# Designing a minibinder for ribosomal protein eL33

The target is the archaeal large ribosomal subunit protein eL33.

Target sequence: MKGKVMNYRGGRRTQKTNQMIIAPEKSSSRDDASKLVGKKVEWTTPGGKKINGEVSRVHGGKGYIIARFEKGLPGQSLGTEVEIRD

Starting binder: QIMEIAHEANDMINEVDLDDKQFQPLVDQTIDLFIEGMPLVFEAMENPSKADALMPLIMNKFRQFREKHDEYMRRKAAAAQ

A model of the two together, with the target as the first chain:
Amino acid sequence: MKGKVMNYRGGRRTQKTNQMIIAPEKSSSRDDASKLVGKKVEWTTPGGKKINGEVSRVHGGKGYIIARFEKGLPGQSLGTEVEIRD
Amino acid sequence: QIMEIAHEANDMINEVDLDDKQFQPLVDQTIDLFIEGMPLVFEAMENPSKADALMPLIMNKFRQFREKHDEYMRRKAAAAQ
Repeated sequence: MKGKVMNYRGGRRTQKTNQMIIAPEKSSSRDDASKLVGKKVEWTTPGGKKINGEVSRVHGGKGYIIARFEKGLPGQSLGTEVEIRD
Repeated sequence: QIMEIAHEANDMINEVDLDDKQFQPLVDQTIDLFIEGMPLVFEAMENPSKADALMPLIMNKFRQFREKHDEYMRRKAAAAQ
């Protein structure tokens, strides 16, 4: 399943560098999003390297999630896709 | 212009601990305003001919976001004293 990166983490004043807001494809409710908690997420750099993370919680009632990645995603990740998998 | 606005909004959401249990309702409201504004930014980036029409909407939503973000930051700082 794909998801869209809503923010990137980086810069001098970032408090929690690995928290990411993700908009999963075909996730429009809290119930939809709750099924994704605990799944693996993966963002692939333009160079083919992978940054891994995990869905940590649901946000709101419209299907958004918060994921934690091993390190913050760079600015070019904004608006790009991640892979959400088991 | 649009990208500068997006990067500024992103810097502000990065100052927020998204899992701040003490202020979670305020954090959640701040996140909501951010994710309401960012799709407008994405649309303007993908459709440059729409940017002029979308700009007032983006600016208004991010004004609301900034107000909520500043409230969170003030309450967070006060609690740390």

Every structure and outcome here is a computed prediction, and none was measured in a laboratory.

## The helices facing the target's M6, Y8 and H59

What happens when the binder takes A6I, F42L and E67R together? Only F42 has steady contacts, lying against the target's K4, M6, L78 and G79.

Predicted binding is about the same, so the starting design remains the incumbent, the best design so far. L42 keeps only the target's L78 and G79, I6 grazes its Y8 and L78, and R67 finds no partner. Leucine seems tolerable at position 42, although the mutations could be offsetting one another.

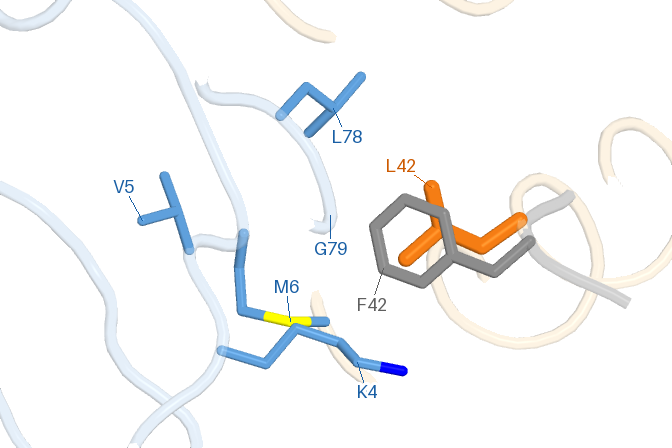
F42L beside the target's K4, M6, L78 and G79, with the old side chain gray, the new one orange and target residues blue. Only one of the repeated predictions is pictured each time, with dashes for its possible hydrogen bonds; the text goes by what most predictions agree on, which may be fewer bonds.

The binder's M38 rests on the target's L78. Does the branched side chain of M38I make a difference?

The variant ranks level with the incumbent and is set aside. I38 touches the target's M6 instead, apparently an even exchange of hydrophobic partners.

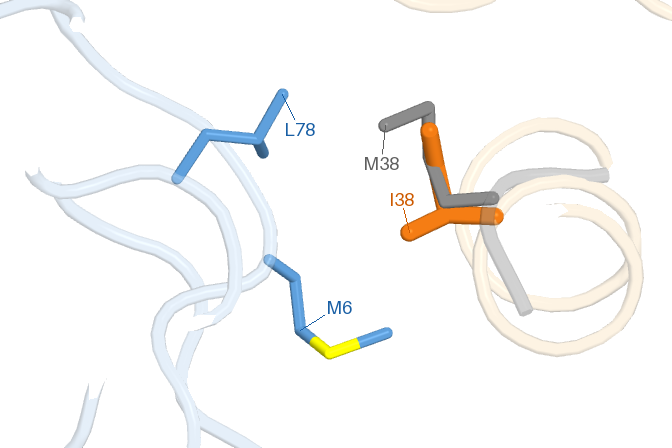
M38I with the target's M6 and L78.

The binder's I31 leans on the target's H59. Would the polar amide of I31Q suit that histidine?

Predicted affinity is lower. Q31 hydrogen bonds to the target's H59 and touches its I21, but farther away the binder's N14 loses contacts and its E15 loses a salt bridge to the target's R13. The new bond may not repay the cost of partly burying an amide.

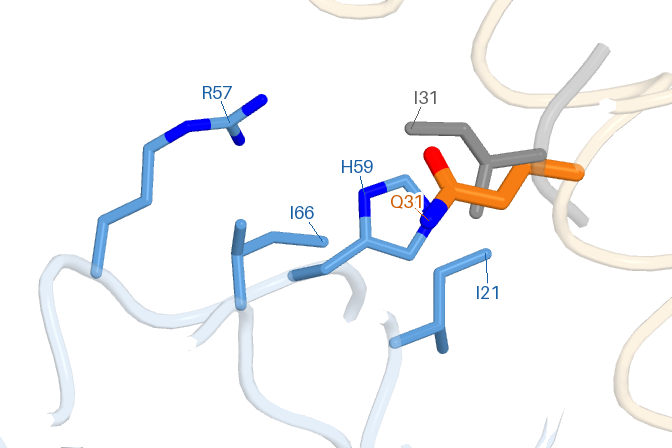
I31Q among the target's I21, R57, H59 and I66.

The binder's N10 touches the target's N7 and Y8 and hydrogen bonds to the Y8 backbone. What does shortening it with N10S do?

The ranking hardly moves, and the incumbent stays. S10 no longer reaches the target's N7 but keeps its interactions with Y8, suggesting that a small hydrogen-bonding side chain is enough.

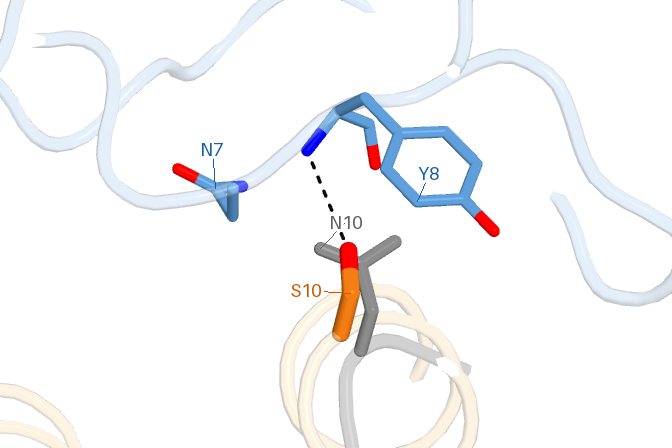
N10S next to the target's N7 and Y8.

The binder's N14 hydrogen bonds with the target's Y8, R9, G10 and Q15, largely through their backbone, and lies against R9 and T14. How does the aromatic ring of N14F compare?

It is inferior by the score. F14 touches the target's R9, G10 and T14, but the hydrogen bonds are gone. This target loop probably needs a polar partner for its exposed backbone.

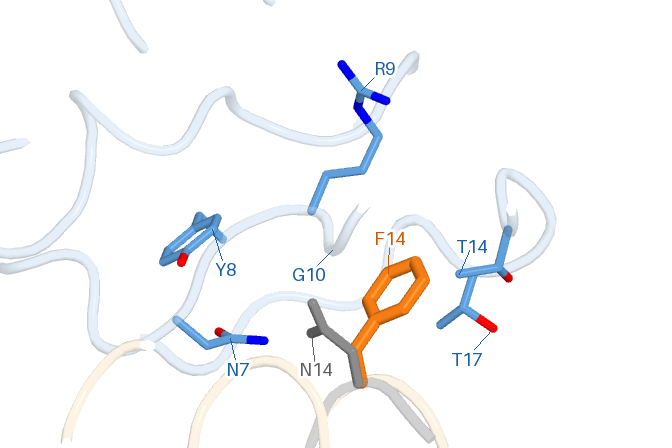
N14F near the target's Y8, R9, G10 and T14.

What comes of combining I13L, Q22D and M38I? The binder's I13 only brushes the target's N7, R9 and I21, its Q22 has no lasting contact, and its M38 meets the target's L78.

Predicted binding is stronger, and all three mutations enter the new incumbent. L13 settles against the target's N7, and the backbones of the binder's L13 and V16 now hydrogen bond to the target's R9. D22 stays unengaged, while I38 shifts to the target's M6. Since M38I alone was neutral, a better fit at position 13 is plausible, though this variant does not isolate it.

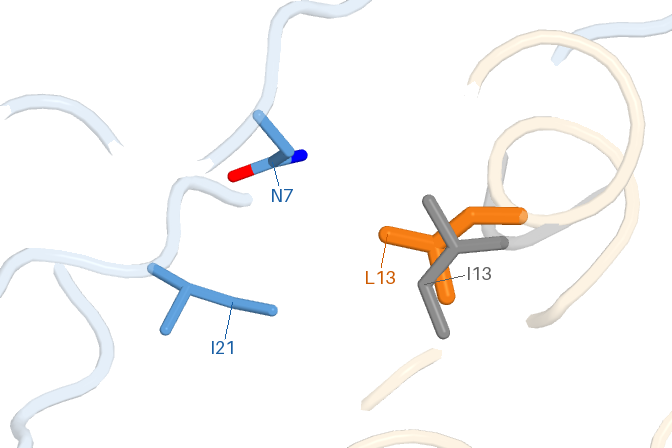
I13L with the target's N7 and I21.

The binder's F34 now sits against the target's N7. Does adding a hydroxyl through F34Y matter?

Predicted affinity is essentially unchanged, so F34 is kept. Y34 touches the target's M6 and N7 and hydrogen bonds to the M6 backbone, perhaps just compensating for the water that its hydroxyl gives up.

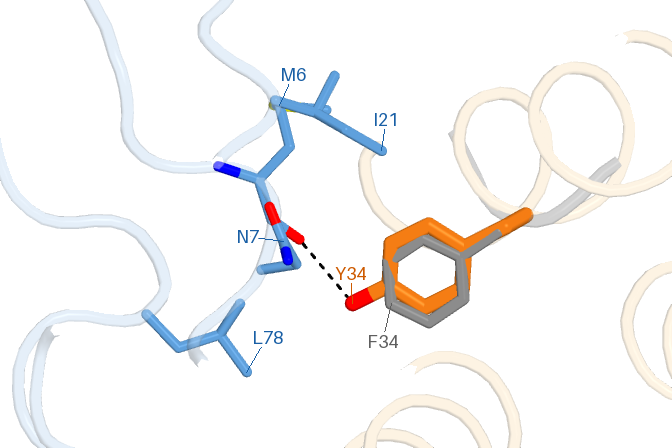
F34Y among the target's M6, N7, I21 and L78.

The binder's F42 still covers the target's K4, M6, L78 and G79. How does this patch receive the long, charged side chain of F42R?

The variant ranks far lower. R42 holds no steady contact, and the binder's H7 and N14 also lose interactions. A positive charge is probably ill suited to a largely hydrophobic patch bordered by a lysine.

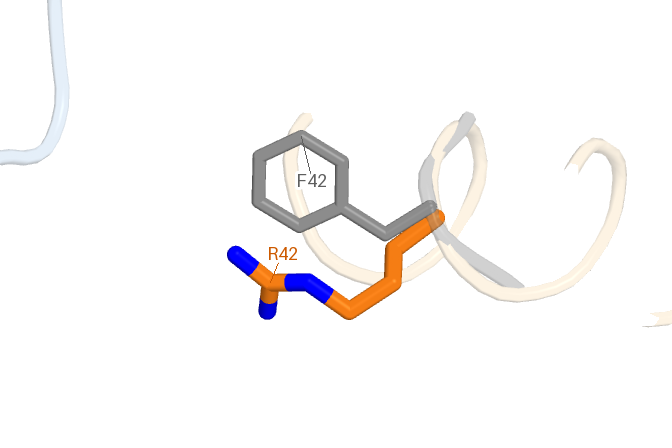
F42R with the old binder laid onto the new pose, and no target residue near enough to draw.

## The first helix and its flanking loops

What if N14H, E15Y and V16W enlarge consecutive binder residues? N14 engages the target's R9, G10, T14 and Q15, E15 forms a salt bridge with its R13, and the V16 backbone bonds to its R9.

Together they are predicted to impair binding. H14 still hydrogen bonds to the target loop but leaves its T14 and Q15, Y15 has no steady partner, and W16 merely retains the backbone bond. Losing the salt bridge may contribute, but the blame cannot be divided.

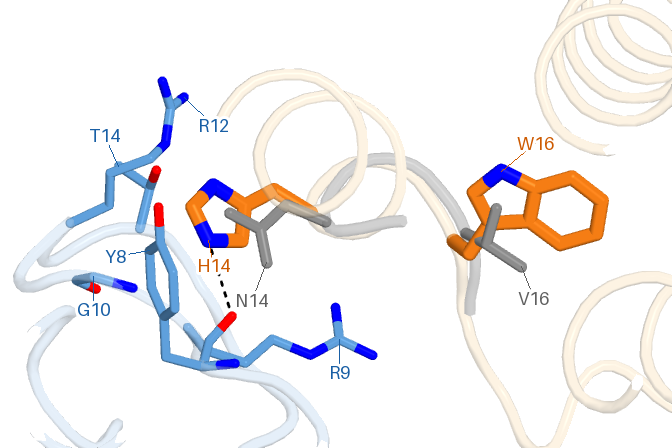
N14H and V16W near the target's Y8, R9, G10 and T14.

The binder's L13 touches the target's N7 and bonds through its backbone to the target's R9. What does the larger side chain of L13Y bring?

Predicted binding is much weaker. Y13 reaches the target's N7 and I21, but both it and the binder's N14 lose their backbone bonds to the target's R9. The ring may be too bulky for the helix end to sit closely.

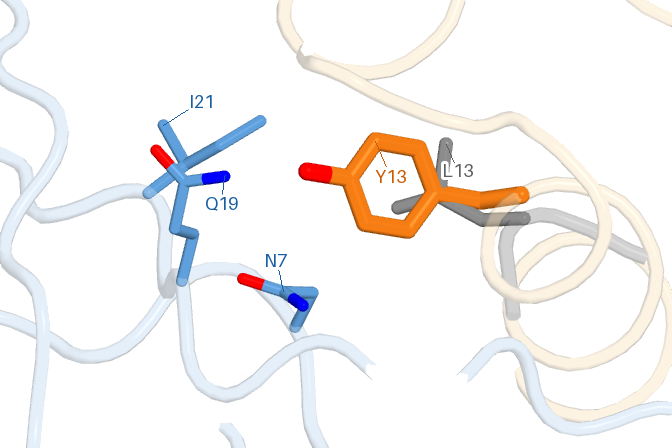
L13Y beside the target's N7, Q19 and I21.

The binder's first residue makes no steady contact with the target. Can Q1G affect the ranking?

The variant is superior by the score and becomes the incumbent. G1 has no steady partner either, so the contacts do not explain the gain.

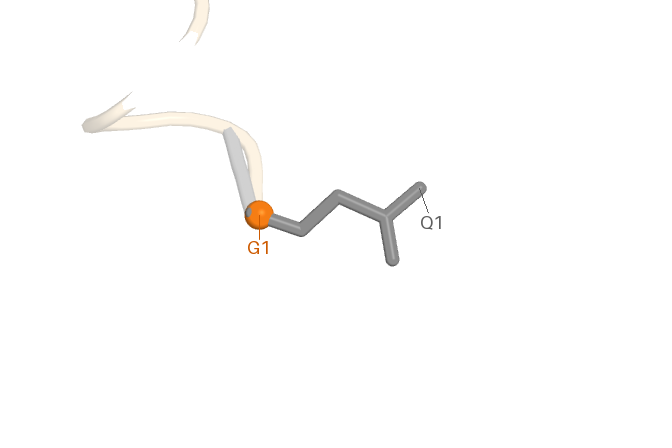
Q1G, with no target residue close enough to be shown.

How do H7Y, L18H and D19Q fare together? The binder's H7 hydrogen bonds to the target's Y8, its L18 rests on the target's Q19 and I21, and its D19 forms salt bridges with the target's R57 and R68.

Predicted affinity is far lower. Y7 touches the target's Y8 without the hydrogen bond, H18 keeps its packing but loses a backbone bond to the target's Q19, and the binder's new Q19 cannot form salt bridges. Removing the charge facing the arginines is a likely cost, though any of the mutations could contribute.

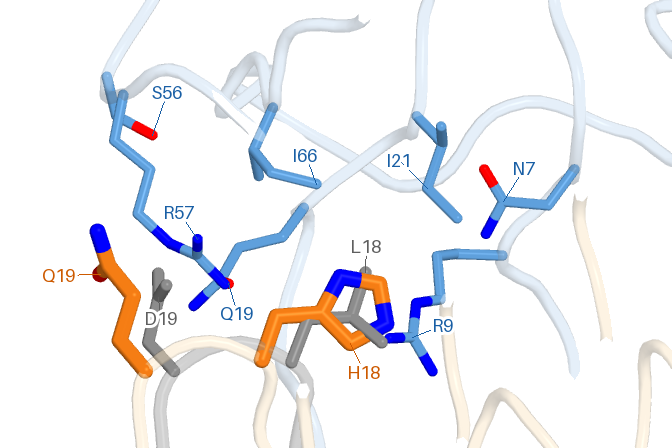
L18H and D19Q near the target's R9, Q19, I21, R57 and I66.

The binder's V16 bonds through its backbone to the target's R9, while its I31 and I35 together cover the target's M6, I21, H59 and Y64. What follows from V16T, I31F and I35V?

This combination ranks much lower. T16 only skims the target's R9, F31 extends to its Y64, and V35 leaves its M6 while gaining a backbone bond to Y64. New salt bridges appear elsewhere, but the one between the binder's D28 and the target's R57 disappears. The altered side chains may shift how the binder sits, with no single mutation clearly responsible.

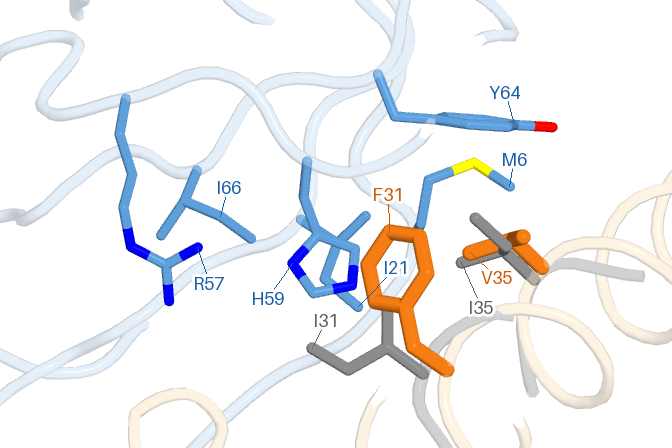
I35V and I31F among the target's M6, I21, R57, H59 and Y64.

The binder's L13 meets the target's N7, but its bond to the target's R9 uses only backbone. What happens when L13A trims the side chain?

The variant is far inferior by the score. A13 makes no lasting contact, and the binder's V16 also loses its bond to the target's R9. Leucine probably helps position the neighbouring backbone, with alanine too small for the job and tyrosine too large.

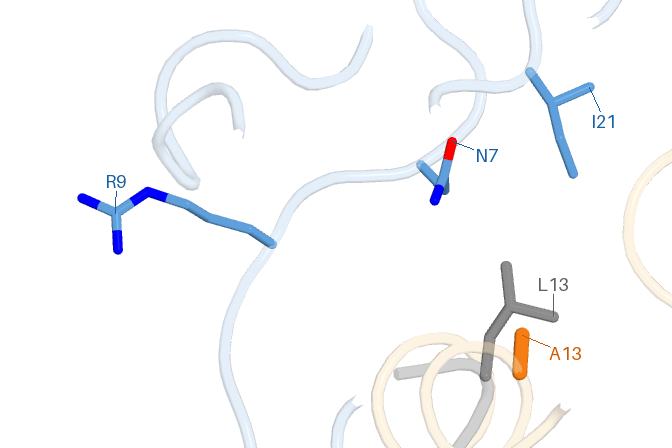
L13A with the target's N7, R9 and I21.

## The surface around the target's M6, N7 and L78

The binder's F34 lies on the target's N7. How does the smaller, more polar ring of F34H perform?

Predicted binding is far weaker. The binder cannot be placed with confidence, so there are no reliable contacts to read. Since tyrosine was tolerated, this position may need a large, mostly hydrophobic ring, whether for the interface or for the binder's own fold.

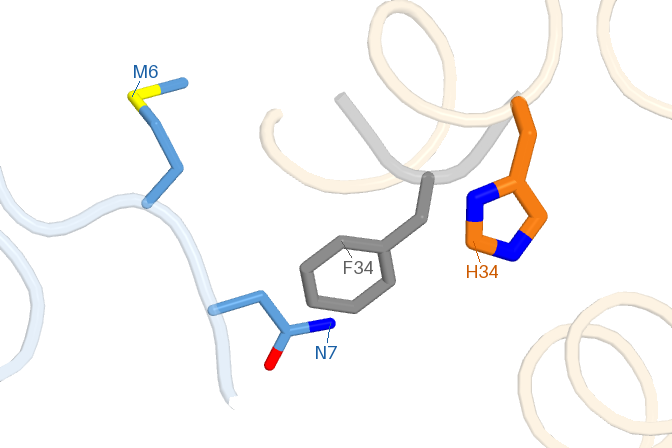
F34H next to the target's M6 and N7.

The binder's A6 makes only glancing contact with the target's L78. Does A6N change much?

It ranks far lower, and the predicted complex is too uncertain to supply an explanation. Asparagine is polar and less favorable in helices than alanine, so it may unsettle a site that accepted hydrophobic isoleucine in an earlier combination.

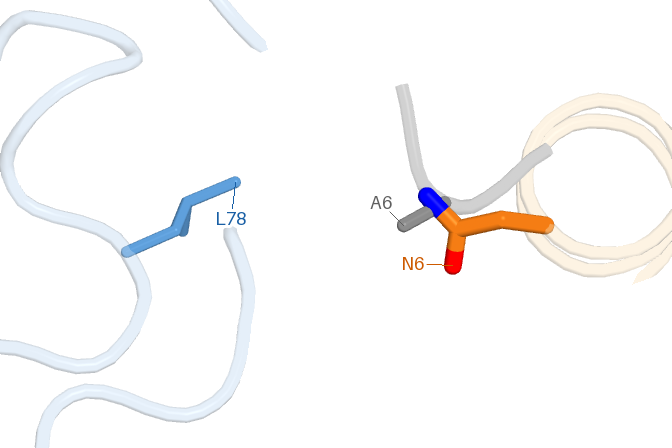
A6N beside the target's L78.

The binder's P39, within its second helix, touches the target's M6. What is the effect of placing an acid there with P39E?

The mutation is predicted to improve binding and joins the incumbent. E39 still touches the target's M6 and adds a hydrogen bond to its Y64, while the binder's E46 gains a salt bridge with the target's K4. These polar contacts may explain the gain, and removing proline could also make the helix more regular.

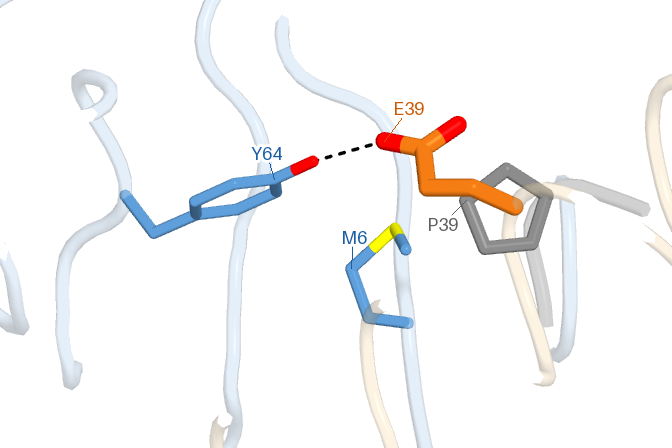
P39E with the target's M6 and Y64.

The binder's L13 continues to touch the target's N7 and bond to its R9. Does L13I, which restores the starting residue and keeps the same size, behave differently?

Predicted affinity is lower, so leucine stays. I13 scarcely reaches the target's N7 and R9, and the binder's N14 loses its bonds to the target's G10 and Q15. This isolates a benefit of leucine and suggests that shape matters as well as size, since isoleucine branches closer to the backbone.

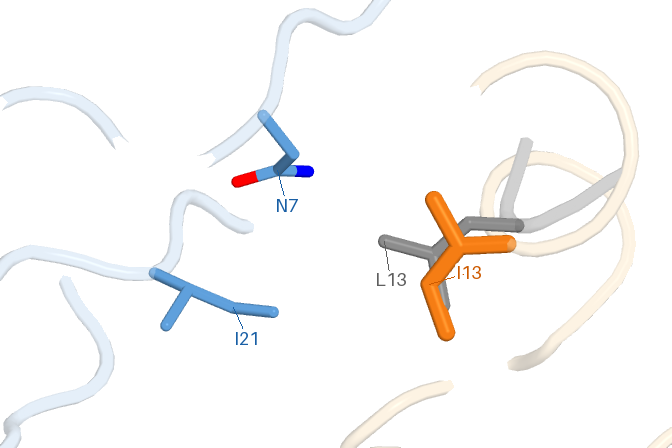
L13I near the target's N7 and I21.

## The interface as a whole

The best design carries Q1G, I13L, Q22D, M38I and P39E. It ranks far higher than the start, and its interface is predicted with confidence.

Final binder: GIMEIAHEANDMLNEVDLDDKDFQPLVDQTIDLFIEGIELVFEAMENPSKADALMPLIMNKFRQFREKHDEYMRRKAAAAQ

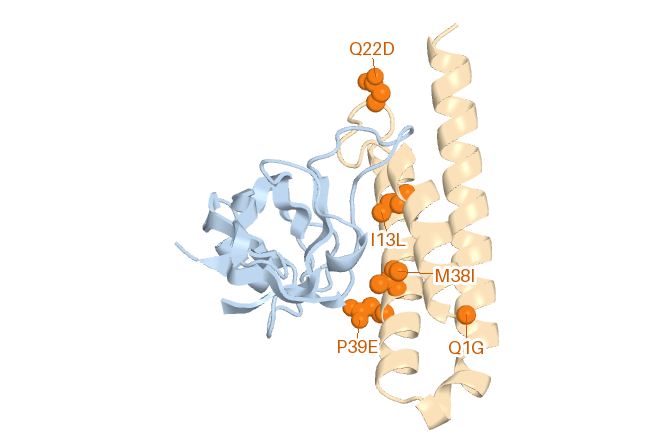
The whole final complex, with the target pale blue, the binder pale orange and side chains that differ from the start as orange spheres.

Along the target loop from N7 to Q15, the predictions favor leucine at binder position 13, hydrogen-bonding asparagine at 14, and asparagine or serine at 10. Acids at binder positions 15, 19, 28 and 46 pair with the target's basic residues, although none was tested alone.

Across the target's M6, I21, H59 and L78, they favor a mostly hydrophobic binder face: isoleucine at 31, phenylalanine or tyrosine at 34, methionine or isoleucine at 38, and phenylalanine or possibly leucine at 42. The binder's L18 and I35 also sit here, but were changed only in combinations. At position 39, glutamate reaching the target's Y64 is preferred to proline.

The predictions argue against alanine, tyrosine or isoleucine at binder position 13, phenylalanine at 14, an amide at 6 or 31, histidine at 34 and arginine at 42. A new hydrogen bond alone does not ensure stronger predicted binding, so weigh it against the contacts lost elsewhere.